# Mutations in a minibinder designed against an Oxalobacter COQ10 START domain protein

The target is a coenzyme Q-binding protein COQ10 START domain-containing protein from Oxalobacter, possibly one domain of it. The site combines hydrophobic helical surfaces with a neighboring strand and loops.

Target sequence: MTIVHKSVVLSYSAEQMYALVENIEAYPSFLPWCDSVDVQRDNVNHTAVATISINFCGIRQSFSTCNVNVAPVSIQMRLVRGPFRKLDGRWIFTALNDRQCRVELHLAYEFSHFFLEKLIGPVFDIVTSSLVDSFCERAKKVYG

Starting binder, 63 residues: QLLAALAEALRQLRGRAARLYRFVFGSVREFRRWFRERLRAGATDDEIDAEFRRRYERAERRR

Nothing here is measured in a laboratory: structures are predicted, and each outcome is computed from the modelled interface. Every variant is compared with the parent sequence, the best design at that point.

## Variant 1: R to Y at 16, Y to Q at 21

Carrying R to Y at position 16 and Y to Q at position 21, the modelled complex appears more stable than the parent's. In the binder's second helix, Y16 keeps arginine's packing on target P122 and adds a hydrogen bond to the K118 backbone. Q21, like the tyrosine, only grazes the target. The pose also shifts, so neither mutation can be credited alone. Both are carried forward.

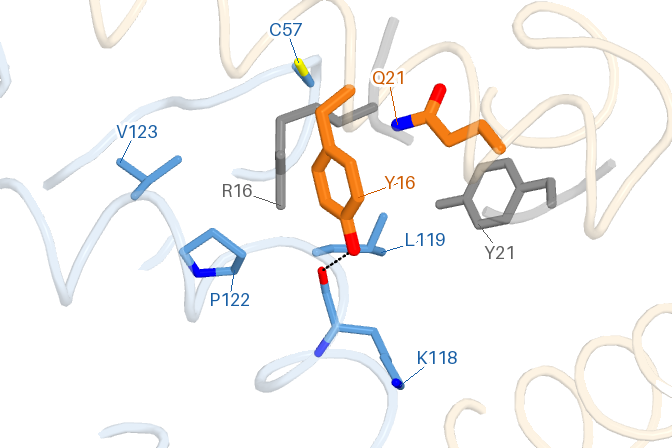
R to Y at position 16 and Y to Q at position 21 near target C57, K118, L119 and P122, with old side chains gray, new ones orange and target residues blue. Here and below, any dashes link polar atoms that lie close in one sampled model; the text counts only contacts that most of the models share.

## Variant 2: L to V at 13, L to S at 20, Q to W at 21

Together, L to V at position 13, L to S at position 20 and Q to W at position 21 are likely a large setback. In the parent, binder L13 rests on target P122, V123 and I126, and L20 on K118 and L119. Shortening both may remove hydrophobic cover, but the variant has no reliable pose to confirm this.

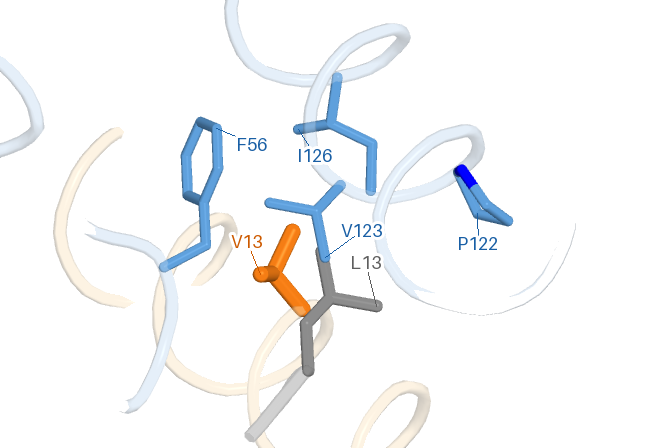
L to V at position 13, with target F56, P122, V123 and I126.

## Variant 3: F to W at 35, R to E at 53

The prediction is that F to W at position 35 and R to E at position 53 greatly weaken binding. Binder F35, in the third helix, lies against target I59 and F115, while R53, in the fourth, lies on F114. Added bulk or reversed charge could be responsible; the model cannot place this variant with confidence.

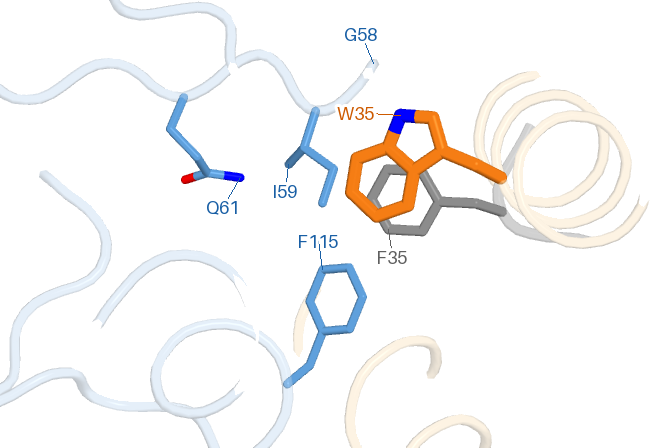
F to W at position 35, with target I59, Q61 and F115.

## Variant 4: L to R at 2, L to Y at 6, D to T at 46

Next come L to R at position 2, L to Y at position 6 and D to T at position 46. They hurt predicted binding. Binder R2 forms a salt bridge with target D133 but lacks leucine's backbone hydrogen bond to E137. Y6 trades P32 for I126 and V127, and T46 loses aspartate's hydrogen bond to H113. The salt bridge apparently does not offset the other changes.

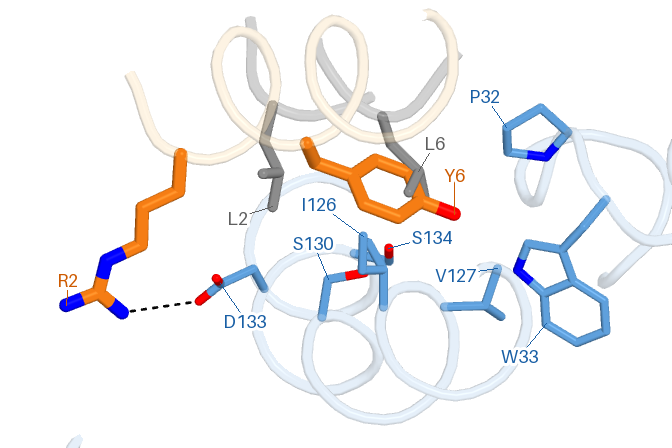
L to Y at position 6 and L to R at position 2, with target P32, I126, V127, S130 and D133.

## Variant 5: F to Y at 35, D to N at 45

The binder receives F to Y at position 35 and D to N at position 45. The computed outcome is an improvement. Y35 stays on target I59, leaves F115 and hydrogen-bonds to Q61. N45 keeps H113, adds F115 and also bonds to Q61. The new hydroxyl and amide can both donate hydrogen bonds, which plausibly suits this polar strand residue. Both mutations enter the parent sequence.

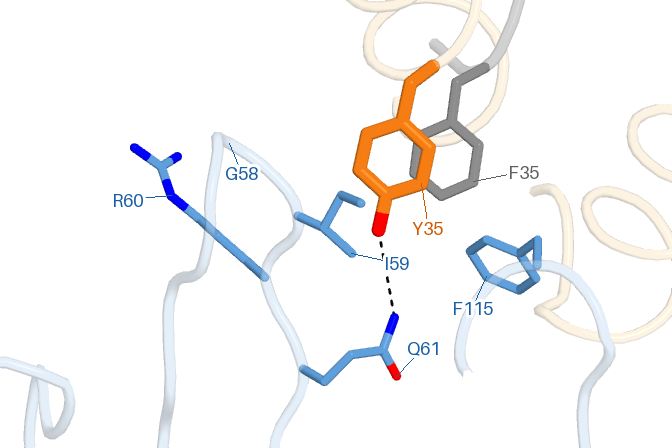
F to Y at position 35, with target I59, R60, Q61 and F115.

## Variant 6: Y to V at 35, N to P at 45

When Y to V at position 35 and N to P at position 45 are modelled, the complex is strongly destabilized. No dependable pose emerges. Neither new side chain can hydrogen-bond to target Q61, and proline may also strain the binder's fourth helix.

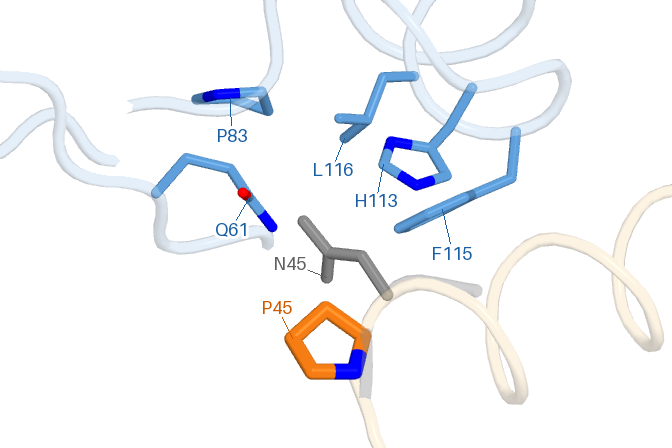
N to P at position 45, laid onto the parent's pose, with target Q61, H113 and F115.

## Variant 7: F to Y at 52, R to F at 53

With F to Y at position 52 and R to F at position 53, the predicted complex appears far less stable than the parent's. Binder position 52 still meets target F114, F115 and L119, and position 53 still meets F114, so the contacts do not explain the decline. One possibility is that a hydroxyl is costly among these nonpolar neighbors.

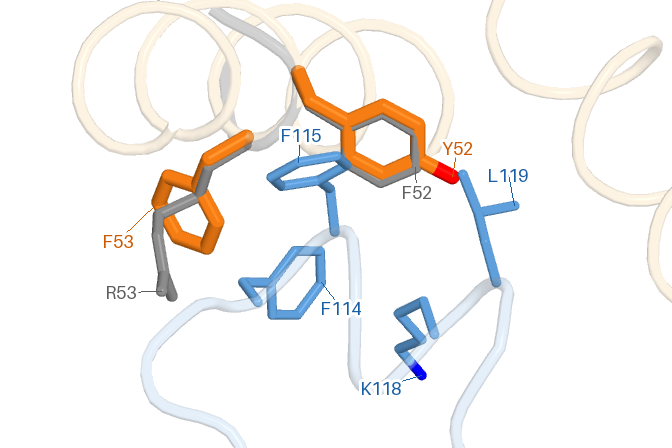
F to Y at position 52 and R to F at position 53, with target F114, F115 and L119.

## Variant 8: A to D at 17, D to Y at 49

Combining A to D at position 17 with D to Y at position 49 is likely a major setback. Binder D49 packs against target H113 to F115 and hydrogen-bonds to the F114 and F115 backbone, an arrangement tyrosine probably cannot reproduce. D17 would also bring charge near hydrophobic L119. The variant's pose is too uncertain to separate these explanations.

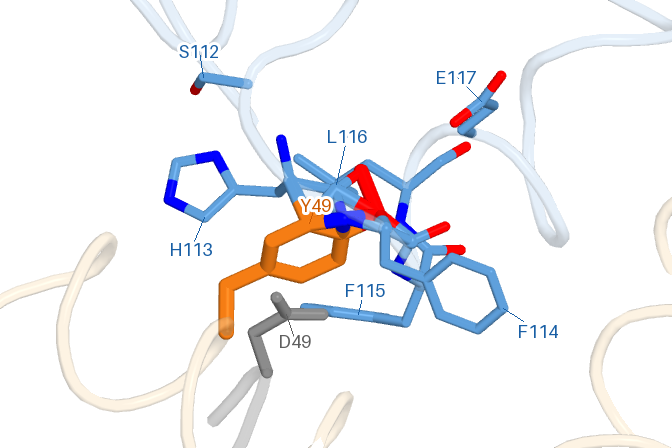
D to Y at position 49, with target H113, F114 and F115.

## Variant 9: A to W at 9, L to A at 20

The expectation is that A to W at position 9 and L to A at position 20 sharply weaken binding. Binder A20 hardly reaches target K118 and L119, which leucine covers, and bulky W9 only brushes S130. As in variant 2, this suggests that position 20 needs leucine's reach, although neither variant isolates it.

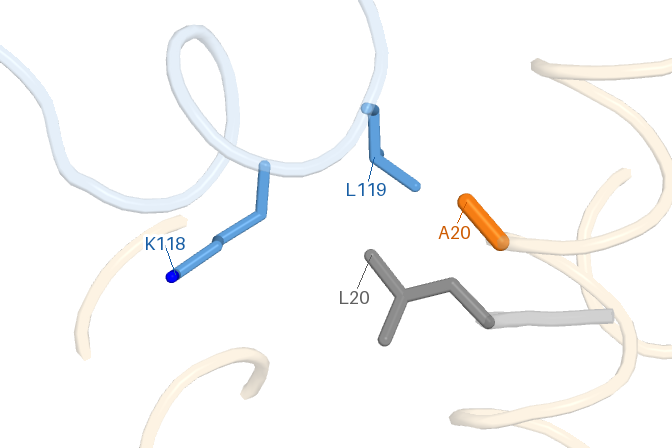
L to A at position 20, with target K118 and L119.

## Variant 10: A to Q at 9, L to P at 13, Y to R at 16

Consider A to Q at position 9, L to P at position 13 and Y to R at position 16. They help predicted binding. The longer Q9 now packs on target I126. P13 retains leucine's contacts with P122, V123 and I126 and may stiffen the binder's loop. The restored R16 scarcely meets P122, so tyrosine is evidently dispensable in this combination. All three are kept.

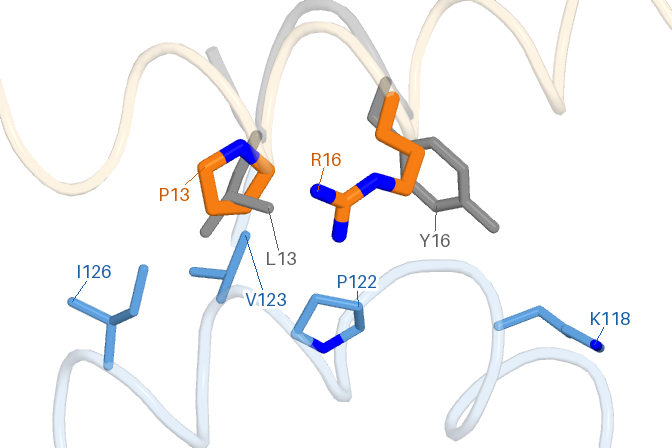
L to P at position 13 and Y to R at position 16, with target P122, V123 and I126.

## Variant 11: L to I at 10, A to L at 17

The mutations are L to I at position 10 and A to L at position 17. Predicted binding is essentially unchanged. Binder position 10 moves from target V123 and I126 to P32, W33 and F56, with a backbone hydrogen bond to C57. L17 adds C57 to its L119 contact. One hydrophobic patch seems to be traded for another, and the parent sequence stands.

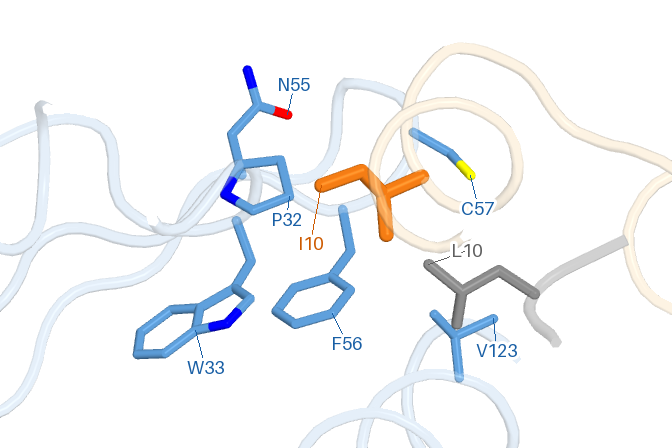
L to I at position 10, with the parent laid onto the new pose, beside target P32, W33, F56 and C57.

## Variant 12: Q to T at 1

When Q to T at position 1 is modelled, the complex is stabilized. Glutamine only skims target E137, whereas threonine hydrogen-bonds to it. Binder L2 gains S130, and L3 gains S134 and a backbone hydrogen bond to E137, while some other packing is lost. A short polar residue may help seat the binder's N-terminus on this helix. This mutation, tested alone, is retained.

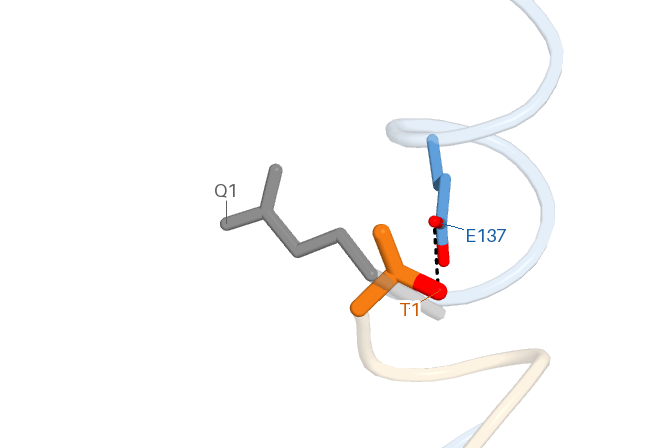
Q to T at position 1, with target E137.

## Variant 13: L to F at 3, Q to M at 21

Carrying L to F at position 3 and Q to M at position 21, the modelled complex appears much less stable than the parent's. The binder adopts a different pose: position 3 leaves target S134 and E137 for F115, and M21 loses L119 without finding a steady partner. Which mutation drives the rearrangement is unclear.

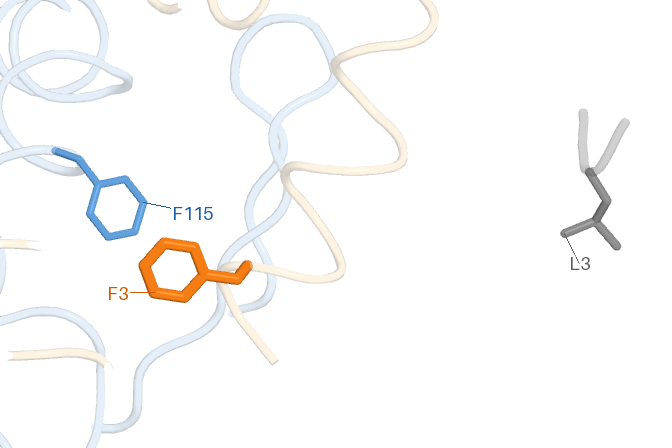
L to F at position 3, with the parent laid onto the new pose, beside target F115.

## Variant 14: P to V at 13, Y to F at 35, N to D at 45

Jointly, P to V at position 13, Y to F at position 35 and N to D at position 45 are likely a severe setback. Binder V13 exchanges target C57 for F56, P122, V123 and I126. However, F35 loses the hydrogen bond that Y35 now makes to the R60 backbone, and D45 loses asparagine's bond to Q61. With variant 5, this suggests that polar pairing along the strand matters.

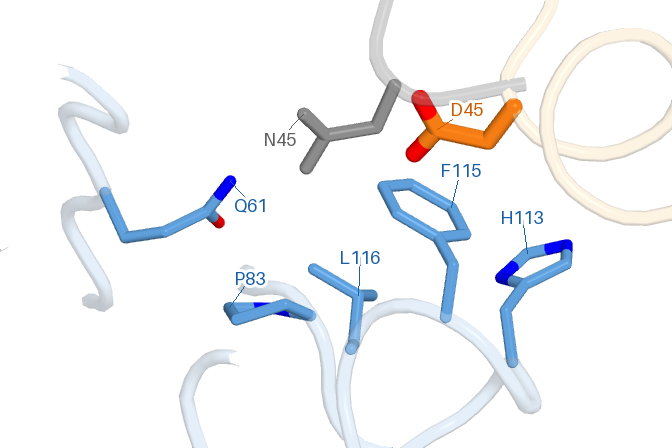
N to D at position 45, with target Q61, H113 and F115.

## Variant 15: T to Y at 1, Q to D at 9, Q to E at 21

The model suggests that T to Y at position 1, Q to D at position 9 and Q to E at position 21 weaken binding. Binder Y1 has no stable partner, forfeiting the hydrogen bond to target E137. D9 and E21 remain near I126 and L119, respectively, where negative charge is probably unwelcome.

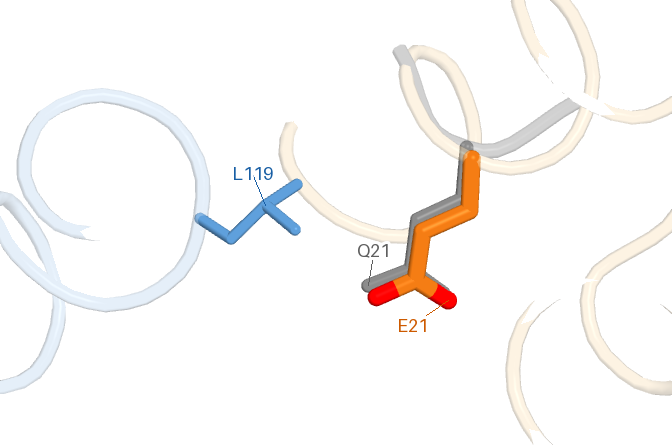
Q to E at position 21, with target L119.

## Variant 16: L to Y at 6, L to M at 39

This variant introduces L to Y at position 6 and L to M at position 39. They hurt predicted binding. Binder Y6 packs on target P32 and S130, which leucine touches only lightly, and M39 just reaches R60. Meanwhile L2 loses S130 and its backbone bond to E137, and L3 loses S134. Since the E137 bond and the S134 contact also vanish in variant 4, the ring may displace the start of the first helix.

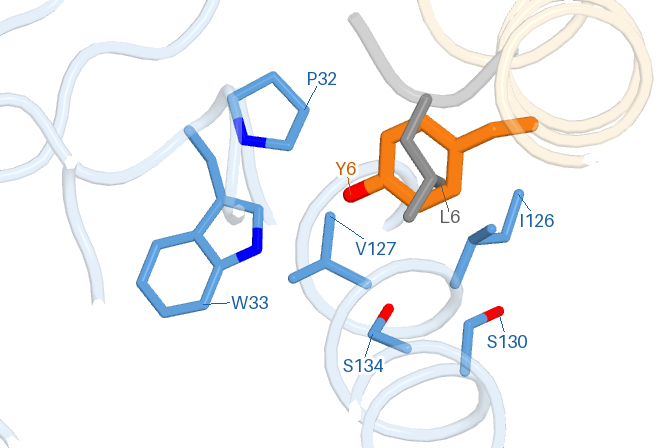
L to Y at position 6, with target P32, I126, V127 and S130.

## What the predictions favor

Variant 12 is the best design, with a confidently modelled interface and far better predicted binding than the start. It differs from the start by T1, Q9, P13, Q21, Y35 and N45.

Final binder: TLLAALAEQLRQPRGRAARLQRFVFGSVREFRRWYRERLRAGATNDEIDAEFRRRYERAERRR

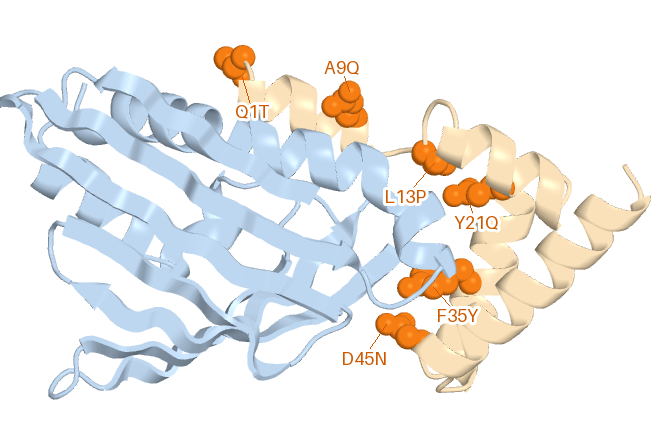
The final complex, with the target pale blue, the binder pale orange and side chains that differ from the start as orange spheres.

The predictions favor hydrophobic cover bordered by hydrogen bonds. Binder I48, F52, R53 and Y56 cover target F114 and F115. L20 and F31 pack on L119, and L10 on P32, W33 and F56, where isoleucine appears tolerated. Proline appears to suit the loop at position 13.

At the borders, the models favor a small polar residue at binder position 1 and leucines at 2 and 3 near target E137. They favor tyrosine at 35 and asparagine at 45 for the R60 and Q61 strand, aspartate at 46 for H113, and aspartate at 49 for the F114 and F115 backbone.

They disfavor shortening binder L20, placing aromatic rings at 1, 3 or 6, adding acids beside target L119 or I126, and replacing D49, F52 or R53. Most of these cautions rest on combined mutations, so individual contributions remain inferences.